# Editing a nanobody against a methyltransferase DNA binding domain protein

The target was the methylated-DNA-[protein]-cysteine S-methyltransferase DNA binding domain-containing protein from unclassified Spirochaetota.

Target sequence: MKEQVMTIRWILSQIPYSRVCSYGGVAALAGVPLGARTVARLLHSCSKVDRLPWWRVIRSDGHIALPKGGGFEEQAARLAEEGIRVDSHGMVNLAEYAWYGPVPVQPGSSGQWPEA

Starting nanobody, numbered sequentially rather than by an antibody scheme: EVQLVESGGGVVQPGGSLRLSCAASGFTLSDSFLYWYRQAAGIERELIASITFGDVKEYVDSVKGRFTISRDNSENTMYLQMNSLRAEDTGLYYCAAVPYNPYLIHLSDQKSYWGQGTLVTVSS

Backbone model:
């Protein structure tokens, strides 16, 4: 239980600036399949204290899940500050902004290739 | 010192099978995001299979049903079982890892590790 929470928190902290991930996507990356509700609960209870980028988490259909008057406006504003467009229906274009988890840095992209 | 070493490549006829191994030292594969990439002539290195936490496995469509990624934590080794091999599977196969450590929480401090590659040739 604590290890799942730490893993989810780590995944959340890794979502890059200007990118979004779904609740289910975070859960899957953390090895907690069907854990979207667990991610939502953790974000609700822990995100401010832990400085987690809670605004970068949205529904898998691209919509902001938080209700108007209940966090929607702050989330939309934070996404906009990062250059992520949110349309009038609260939708983000996942084809443009989705993050699918860590990927290895390919050789030659950081100057580390070839290794000795 | 961190090291990934691939083995198991070779020459095989179409329809044949090979099992590639990726042995890790200097870190624990069970605590890592793990990947197989391949590079055919004239093509950039492409991801073909991955393992995330909880052993969630993903494959590109061209290898689904034919290739199986797995790991053996007791041997600190990742595997790629390749069945029903085709000529287009010919290429240099690399393993890669992104270690996870919840006590080192900044992504900028995480490193990516790559093996040197093992050659697979599918030819009659």
């Amino acid at each position: 239980m604590k290890e799942q929470v730490m893993t989810i928190r780590w995944i959340l902290s890794q979502i890059p600036y200007s990118r979004v991930c779904s609740y289910g996507g975070v859960a899957a990356l953390a090895g907690v399949p069907l854990g979207a509700r667990t991610v939502a609960r953790l974000l609700h209870s822990c995100s401010k204290v832990d400085r987690l980028p809670w605004w970068r988490v949205i529904r898998s259909d691209g919509h902001i899940a938080l209700p108007k008057g209940g966090g929607f406006e702050e989330q939309a504003a934070r996404l906009a500050e990062e250059g992520i467009r949110v349309d009038s229906h609260g939708m983000v274009n996942l084809a443009e902004y989705a993050w699918y988890g860590p990927v290895p840095v390919q050789p030659g992209s950081s100057g580390q290739w070839p290794e000795a | 010192e961190v090291q990934l070493v691939e083995s198991g490549g070779g020459v095989v006829q179409p329809g044949g099978s090979l099992r590639l191994s990726c042995a890790a030292s200097g870190f624990t594969l069970s605590d890592s995001f793990l990947y197989w990439y391949r590079q055919a002539a004239g093509i950039e290195r492409e991801l073909i299979a991955s393992i995330t936490f909880g052993d969630v496995k993903e494959y590109v469509d061209s290898v689904k049903g034919r290739f199986t990624i797995s790991r053996d934590n007791s041997e600190n080794t990742m595997y790629l079982q390749m069945n029903s091999l085709r000529a287009e599977d010919t290429g240099l196969y690399y393993c890669a890892a992104v270690p996870y450590n919840p006590y080192l929480i900044h992504l900028s401090d995480q490193k990516s590790y790559w093996g040197q590659g093992t050659l697979v040739t599918v030819s009659s």

Nothing was measured in a laboratory, and every structure and outcome was a computed prediction.

Mutant 1. The binder edits Tyr35 to Leu and Val98 to Phe greatly reduced predicted binding relative to the starting design. Tyr35, in CDR1, had hydrogen-bonded to the backbone of target Pro102 and rested against target Val103 and Pro104, while Val98, in CDR3, also met Pro104. The mutant could not be placed reliably. Leucine lacks the bonding hydroxyl and phenylalanine may have crowded the target loop, but their effects could not be separated.

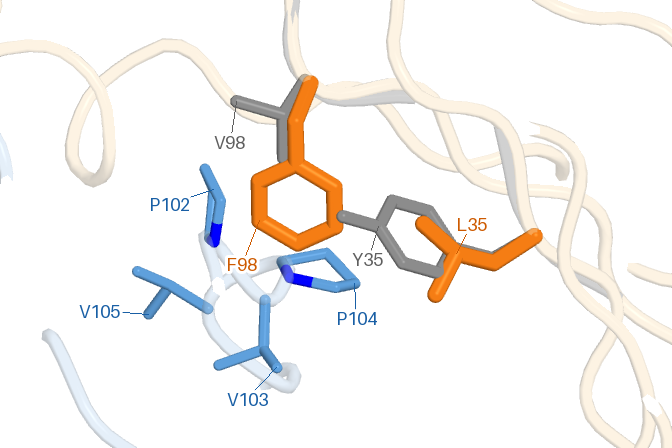
Tyr35 to Leu and Val98 to Phe are laid onto the earlier pose, with old side chains gray, new ones orange and target Pro102 to Val105 blue. Throughout, dashed lines are the polar contacts of just the one model drawn; the text follows the consensus of the predictions, so the two can differ.

Mutant 2. With Tyr35 to Lys and Phe53 to Leu, the nanobody was predicted to bind more weakly, and the starting design remained the running best. Phe53, in CDR2, had lain against target Thr7 and Ala30, both in helices. No dependable pose emerged to show the new contacts. A flexible, charged lysine was plausibly a poor substitute for a ring beside the target's nonpolar loop, although either edit could have contributed.

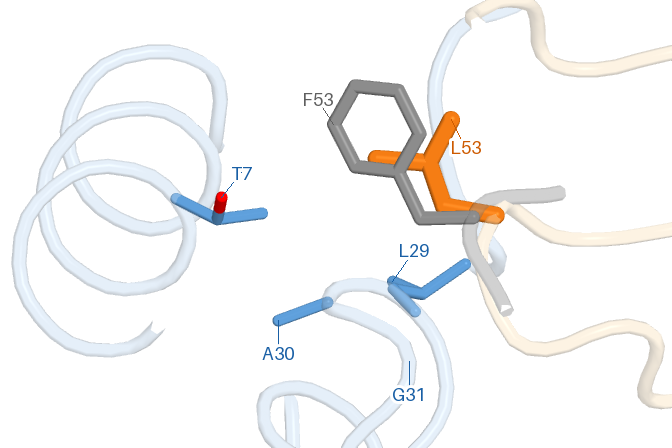
Phe53 to Leu is shown with target Thr7, Leu29, Ala30 and Gly31.

Mutant 3. Phe33 to Met together with Phe53 to Leu left predicted binding essentially unchanged, and neither edit was kept. Phe33, in CDR1, had touched target Trp10, Ile11 and Pro102, of which methionine retained only Pro102. Binder Leu53 met target Trp10 in place of Thr7 and Ala30. Both replacements were hydrophobic, and the leucine's new contact may have offset what the methionine gave up.

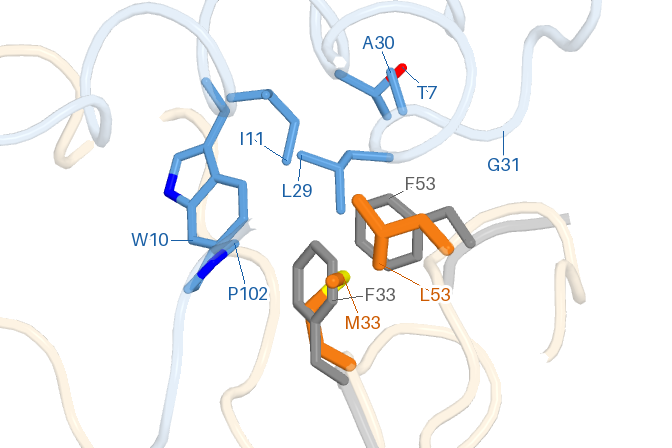
Phe33 to Met and Phe53 to Leu appear among target Thr7, Trp10, Ile11, Ala30 and Pro102.

Mutant 4. The CDR3 edits Ile105 to Leu and Gln110 to Gly improved the modelled interface, and this mutant became the running best. Ile105 had only grazed target Trp10 and Ser13, and leucine found no consistent partner. Gln110 had brushed target Trp10, while glycine lay marginally against Trp10 and Gln14. Such faint contacts did not explain the gain, and neither edit could be credited alone.

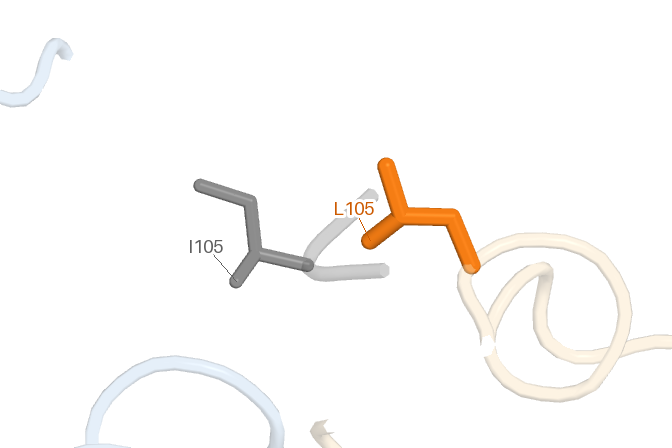
Ile105 to Leu is shown with the old binder laid onto the new pose and no target residue near enough to draw.

Mutant 5. Val98 to Met and Tyr103 to Asn were predicted to destabilize the complex and were set aside. Methionine added target Val103 to the valine's partners, Pro102 and Pro104. Binder Tyr103 had leaned on target Glu3 and hydrogen-bonded to it, whereas asparagine made no lasting contact. Elsewhere, binder Phe33 lost target Leu29, and binder Leu105 replaced binder Pro102 against target Met6. The missing aromatic ring, the longer side chain at position 98, or both could have been responsible.

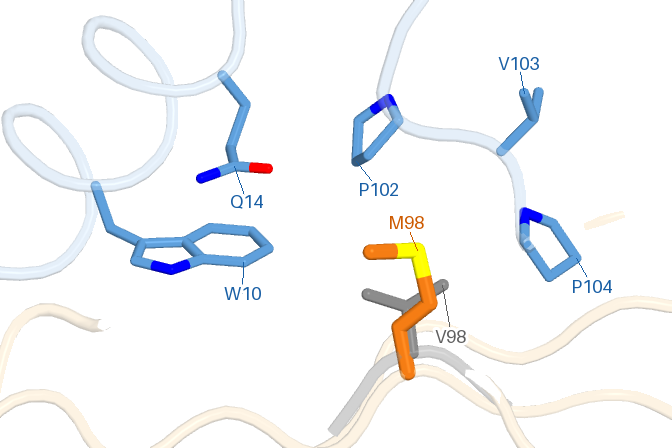
Val98 to Met is shown beside target Trp10, Gln14, Pro102, Val103 and Pro104.

Mutant 6. Tyr100 to Arg and Ser112 to Arg, both in the binder's CDR3, made the modelled interface deteriorate sharply. Tyr100 had hydrogen-bonded to the backbone of target Met6 and covered Thr7 and Trp10. Ser112 had sat against target Pro104 and bonded to the backbone of Val105. The mutant had no trustworthy pose and was dropped. Long, positively charged side chains may have been hard to accommodate at one or both of these largely nonpolar sites.

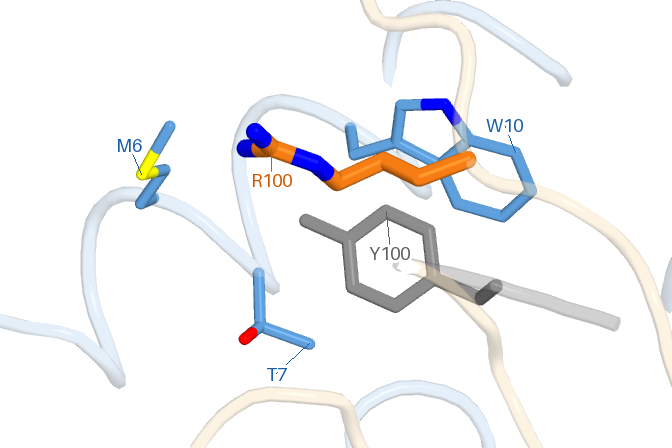
Binder Tyr100 to Arg is shown with target Met6, Thr7 and Trp10.

Mutant 7. Carrying the single edit Tyr100 to Val, the nanobody was predicted to bind more tightly and became the running best. Valine kept the contact with target Trp10 but gave up Thr7 and the hydrogen bond to the Met6 backbone. That bond was evidently dispensable. A compact hydrophobic group may have fitted against the tryptophan more comfortably than the bulky tyrosine, even though it touched less of the target.

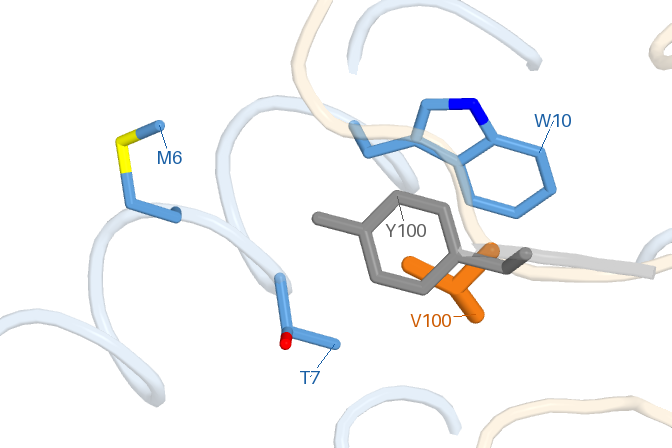
Binder Tyr100 to Val is shown with target Met6, Thr7 and Trp10.

Mutant 8. Val98 to Met, now made alone, reduced predicted binding by a large margin and was not kept. In the running best, Val98 bridged target Trp10 in the helix and Pro102 and Pro104 in the loop. Methionine touched target Pro102, Val103 and Pro104 but no longer Trp10. The short, branched valine probably suited the space between helix and loop better than a longer, flexible chain.

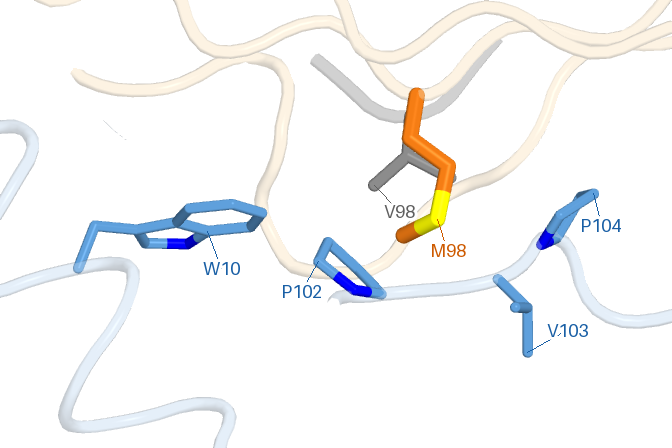
Val98 to Met appears with target Trp10, Pro102, Val103 and Pro104.

Mutant 9. After the CDR2 edit Glu58 to Arg, predicted binding was about the same, and the running best stood. Neither glutamate nor arginine held a persistent contact with the target. In this design, the reversed charge apparently lay too far from any partner to matter.

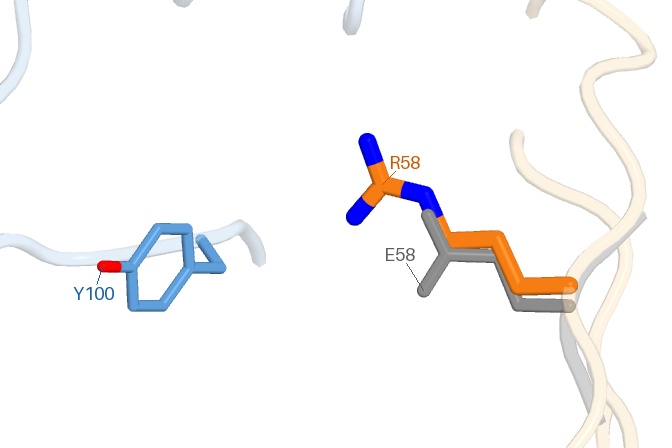
Glu58 to Arg is shown with the target's Tyr100.

Mutant 10. His106 to Val gave a nanobody predicted to bind more weakly, so histidine stayed. This CDR3 residue had hydrogen-bonded to target Arg51. Valine, whose side chain cannot form such a bond, had no regular partner, and neighbouring binder Leu105 lost its contact with target Arg9. The histidine may therefore have both supplied a polar link and helped position this stretch of CDR3.

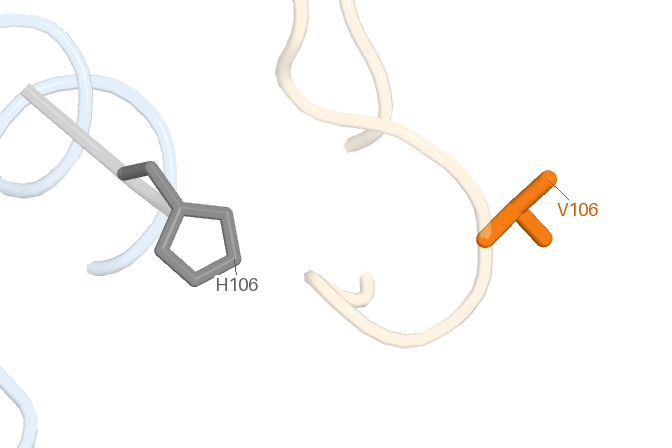
His106 to Val is shown with the old binder laid onto the new pose and no target residue within drawing range.

Mutant 11. Ser108 to Gly and Asp109 to Gly were predicted to stabilize the complex, and both entered the running best. Neither original residue had engaged the target consistently. Gly108 formed a hydrogen bond between its own backbone and that of target Ser13, Gly109 skimmed target Gln14, and binder Tyr103 gained contact with target Met6. Glycine allows backbone angles that other residues disfavor, so the pair may have let CDR3 settle against the end of the helix.

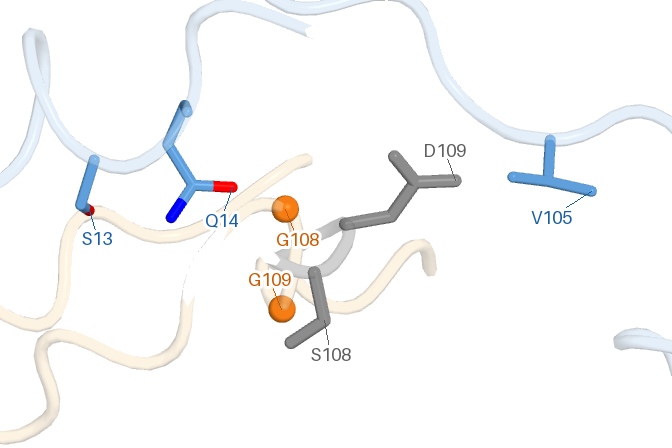
Ser108 to Gly and Asp109 to Gly are shown with target Ser13, Gln14 and Val105.

Mutant 12. With Phe33 to Met alone, the modelled interface deteriorated severely, and the edit was discarded. The ring had nestled among target Ile11, Leu29 and Pro102, and the mutant's placement was too uncertain to assign contacts. The same edit had been tolerated in mutant 3, alongside Leu53 and before any CDR3 edits were adopted. Its cost therefore seemed to depend on the surrounding design.

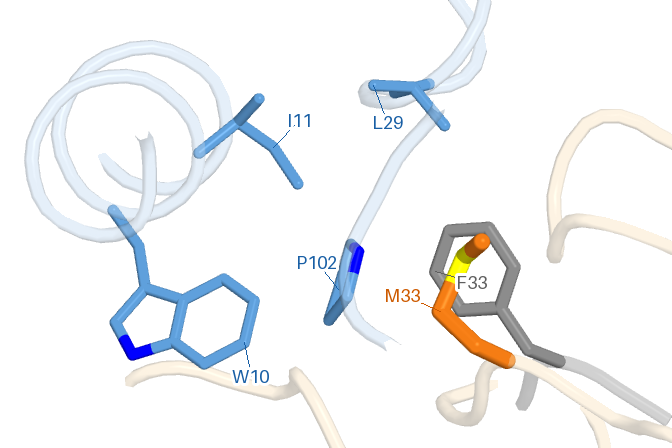
Phe33 to Met is shown among target Trp10, Ile11, Leu29 and Pro102.

Mutant 13. Glu58 to Arg, repeated on the newer running best, greatly reduced predicted binding and was not adopted. Arginine now lay against target Tyr100, whereas glutamate had had no stable partner. Binder Gly108 exchanged its backbone bond with target Ser13 for one to Gln14. Binder Tyr35 gained packing against target Pro102, but Val98 lost that proline, and binder Leu107 left target Pro53. Unlike in mutant 9, the arginine engaged the target, perhaps at the expense of more valuable contacts.

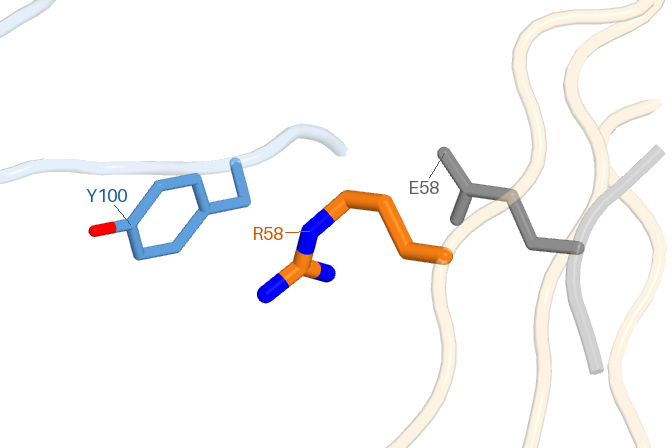
Glu58 to Arg appears beside the target's Tyr100.

Mutant 14. Phe33 to Trp was predicted to destabilize the complex markedly, leaving the running best in place. No credible pose showed whether the contacts with target Ile11, Leu29 and Pro102 survived. Tryptophan preserved aromatic character, so its larger size or different shape was the likely difficulty. Together with mutant 12, this suggested that the site had become closely matched to phenylalanine.

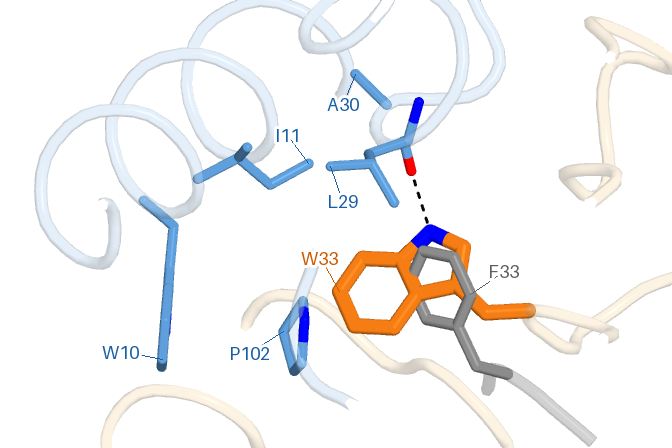
Phe33 to Trp is shown among target Trp10, Ile11, Leu29, Ala30 and Pro102.

Mutant 15. Combining Phe53 to Leu with Glu58 to Arg reduced predicted binding, and neither was retained. Leucine kept target Ala30 but lost Thr7, arginine met target Tyr100, and the nanobody shifted on the target. Binder Thr52 gained target Leu29. However, binder Val98 and Tyr103 parted from target Pro102 and Met6, respectively, and binder Asn101 lost its backbone hydrogen bond to target Trp10. The shift appeared to loosen CDR3, although it could not be assigned to one edit.

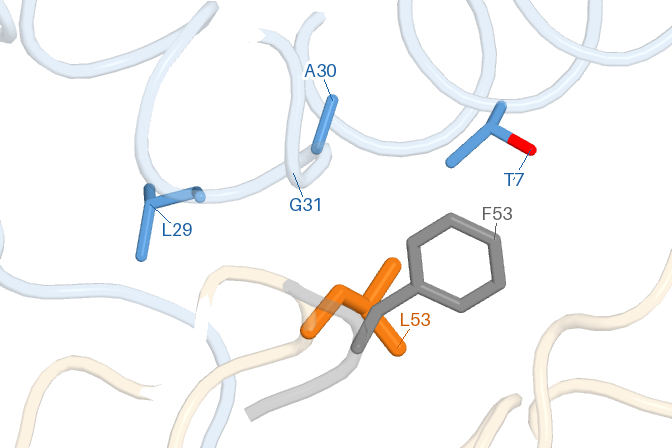
Phe53 to Leu appears with target Thr7, Leu29, Ala30 and Gly31.

Mutant 16. A nanobody with Val56 to Ile and Glu58 to Arg was predicted to bind more weakly than the running best. Neither original residue had a settled contact, and the replacements only brushed target Ala28 and Tyr100, respectively. Binder Thr52 again gained target Leu29, while binder Val98 again lost target Pro102. That loss recurred in every unfavorable Arg58 mutant, suggesting that added contact through CDR2 did not compensate for disturbing the centre of the interface.

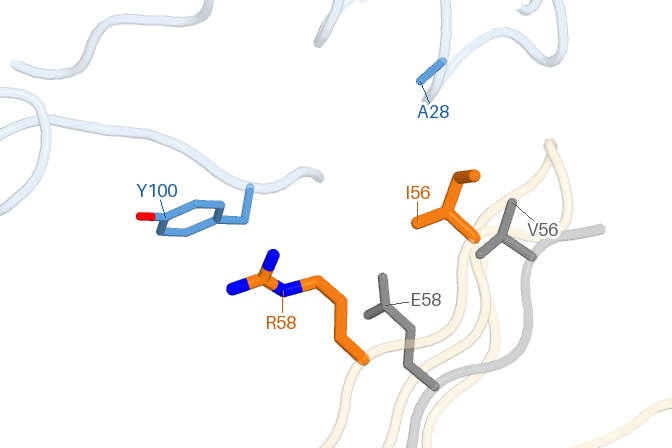
Val56 to Ile and Glu58 to Arg are shown with target Ala28 and Tyr100.

The best design overall was mutant 11, which was predicted to bind far more tightly than the starting nanobody. It carried Tyr100 to Val, Ile105 to Leu, Ser108 to Gly, Asp109 to Gly and Gln110 to Gly, all in CDR3, and its interface was modelled with confidence.

Final sequence: EVQLVESGGGVVQPGGSLRLSCAASGFTLSDSFLYWYRQAAGIERELIASITFGDVKEYVDSVKGRFTISRDNSENTMYLQMNSLRAEDTGLYYCAAVPVNPYLLHLGGGKSYWGQGTLVTVSS

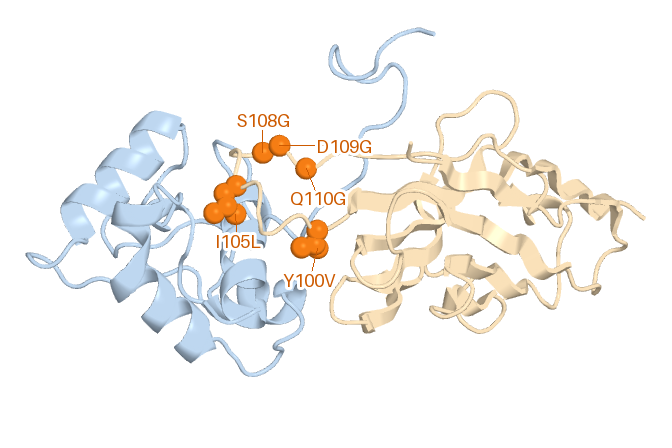
The whole final complex is shown with the target pale blue, the binder pale orange and the side chains that differ from the start as orange spheres.

The predictions favored a binder that held both the target's proline-rich loop and its adjacent helices. Along the loop, binder Tyr35, Tyr37, Ala96, Val98, Ser112 and Trp114 surrounded target Pro104, and binder Arg45 met target Pro107. Hydrogen bonds ran from Tyr35 to the backbone of target Pro102, and from Ser112 and Trp114 to that of target Val105. Several of these positions were never edited, and only position 98 was changed alone, where valine was strongly preferred to methionine.

Against the helices, the predictions favored phenylalanine at binder position 33, reaching target Ile11 and Leu29, and a compact valine at position 100 against target Trp10. Binder Phe53 covered target Thr7 and Ala30, though its need for a ring was not isolated. Further along CDR3, the preferred design kept His106, a hydrogen-bond partner for target Arg51, and placed Leu105 against target Arg9 and Trp10 and Leu107 against target Ser13 and Pro53. Glycines at binder positions 108 to 110 came with backbone bonds to target Ser13 and Gln14.

In the final design, the predictions argued against methionine or tryptophan at binder position 33 and arginine at 58. Earlier they disfavored valine at 106 and the paired edits that removed Tyr35 or Tyr103 or put arginines at 100 and 112. Overall, they favored closely fitted hydrophobic side chains and backbone hydrogen bonds over added bulk or charge.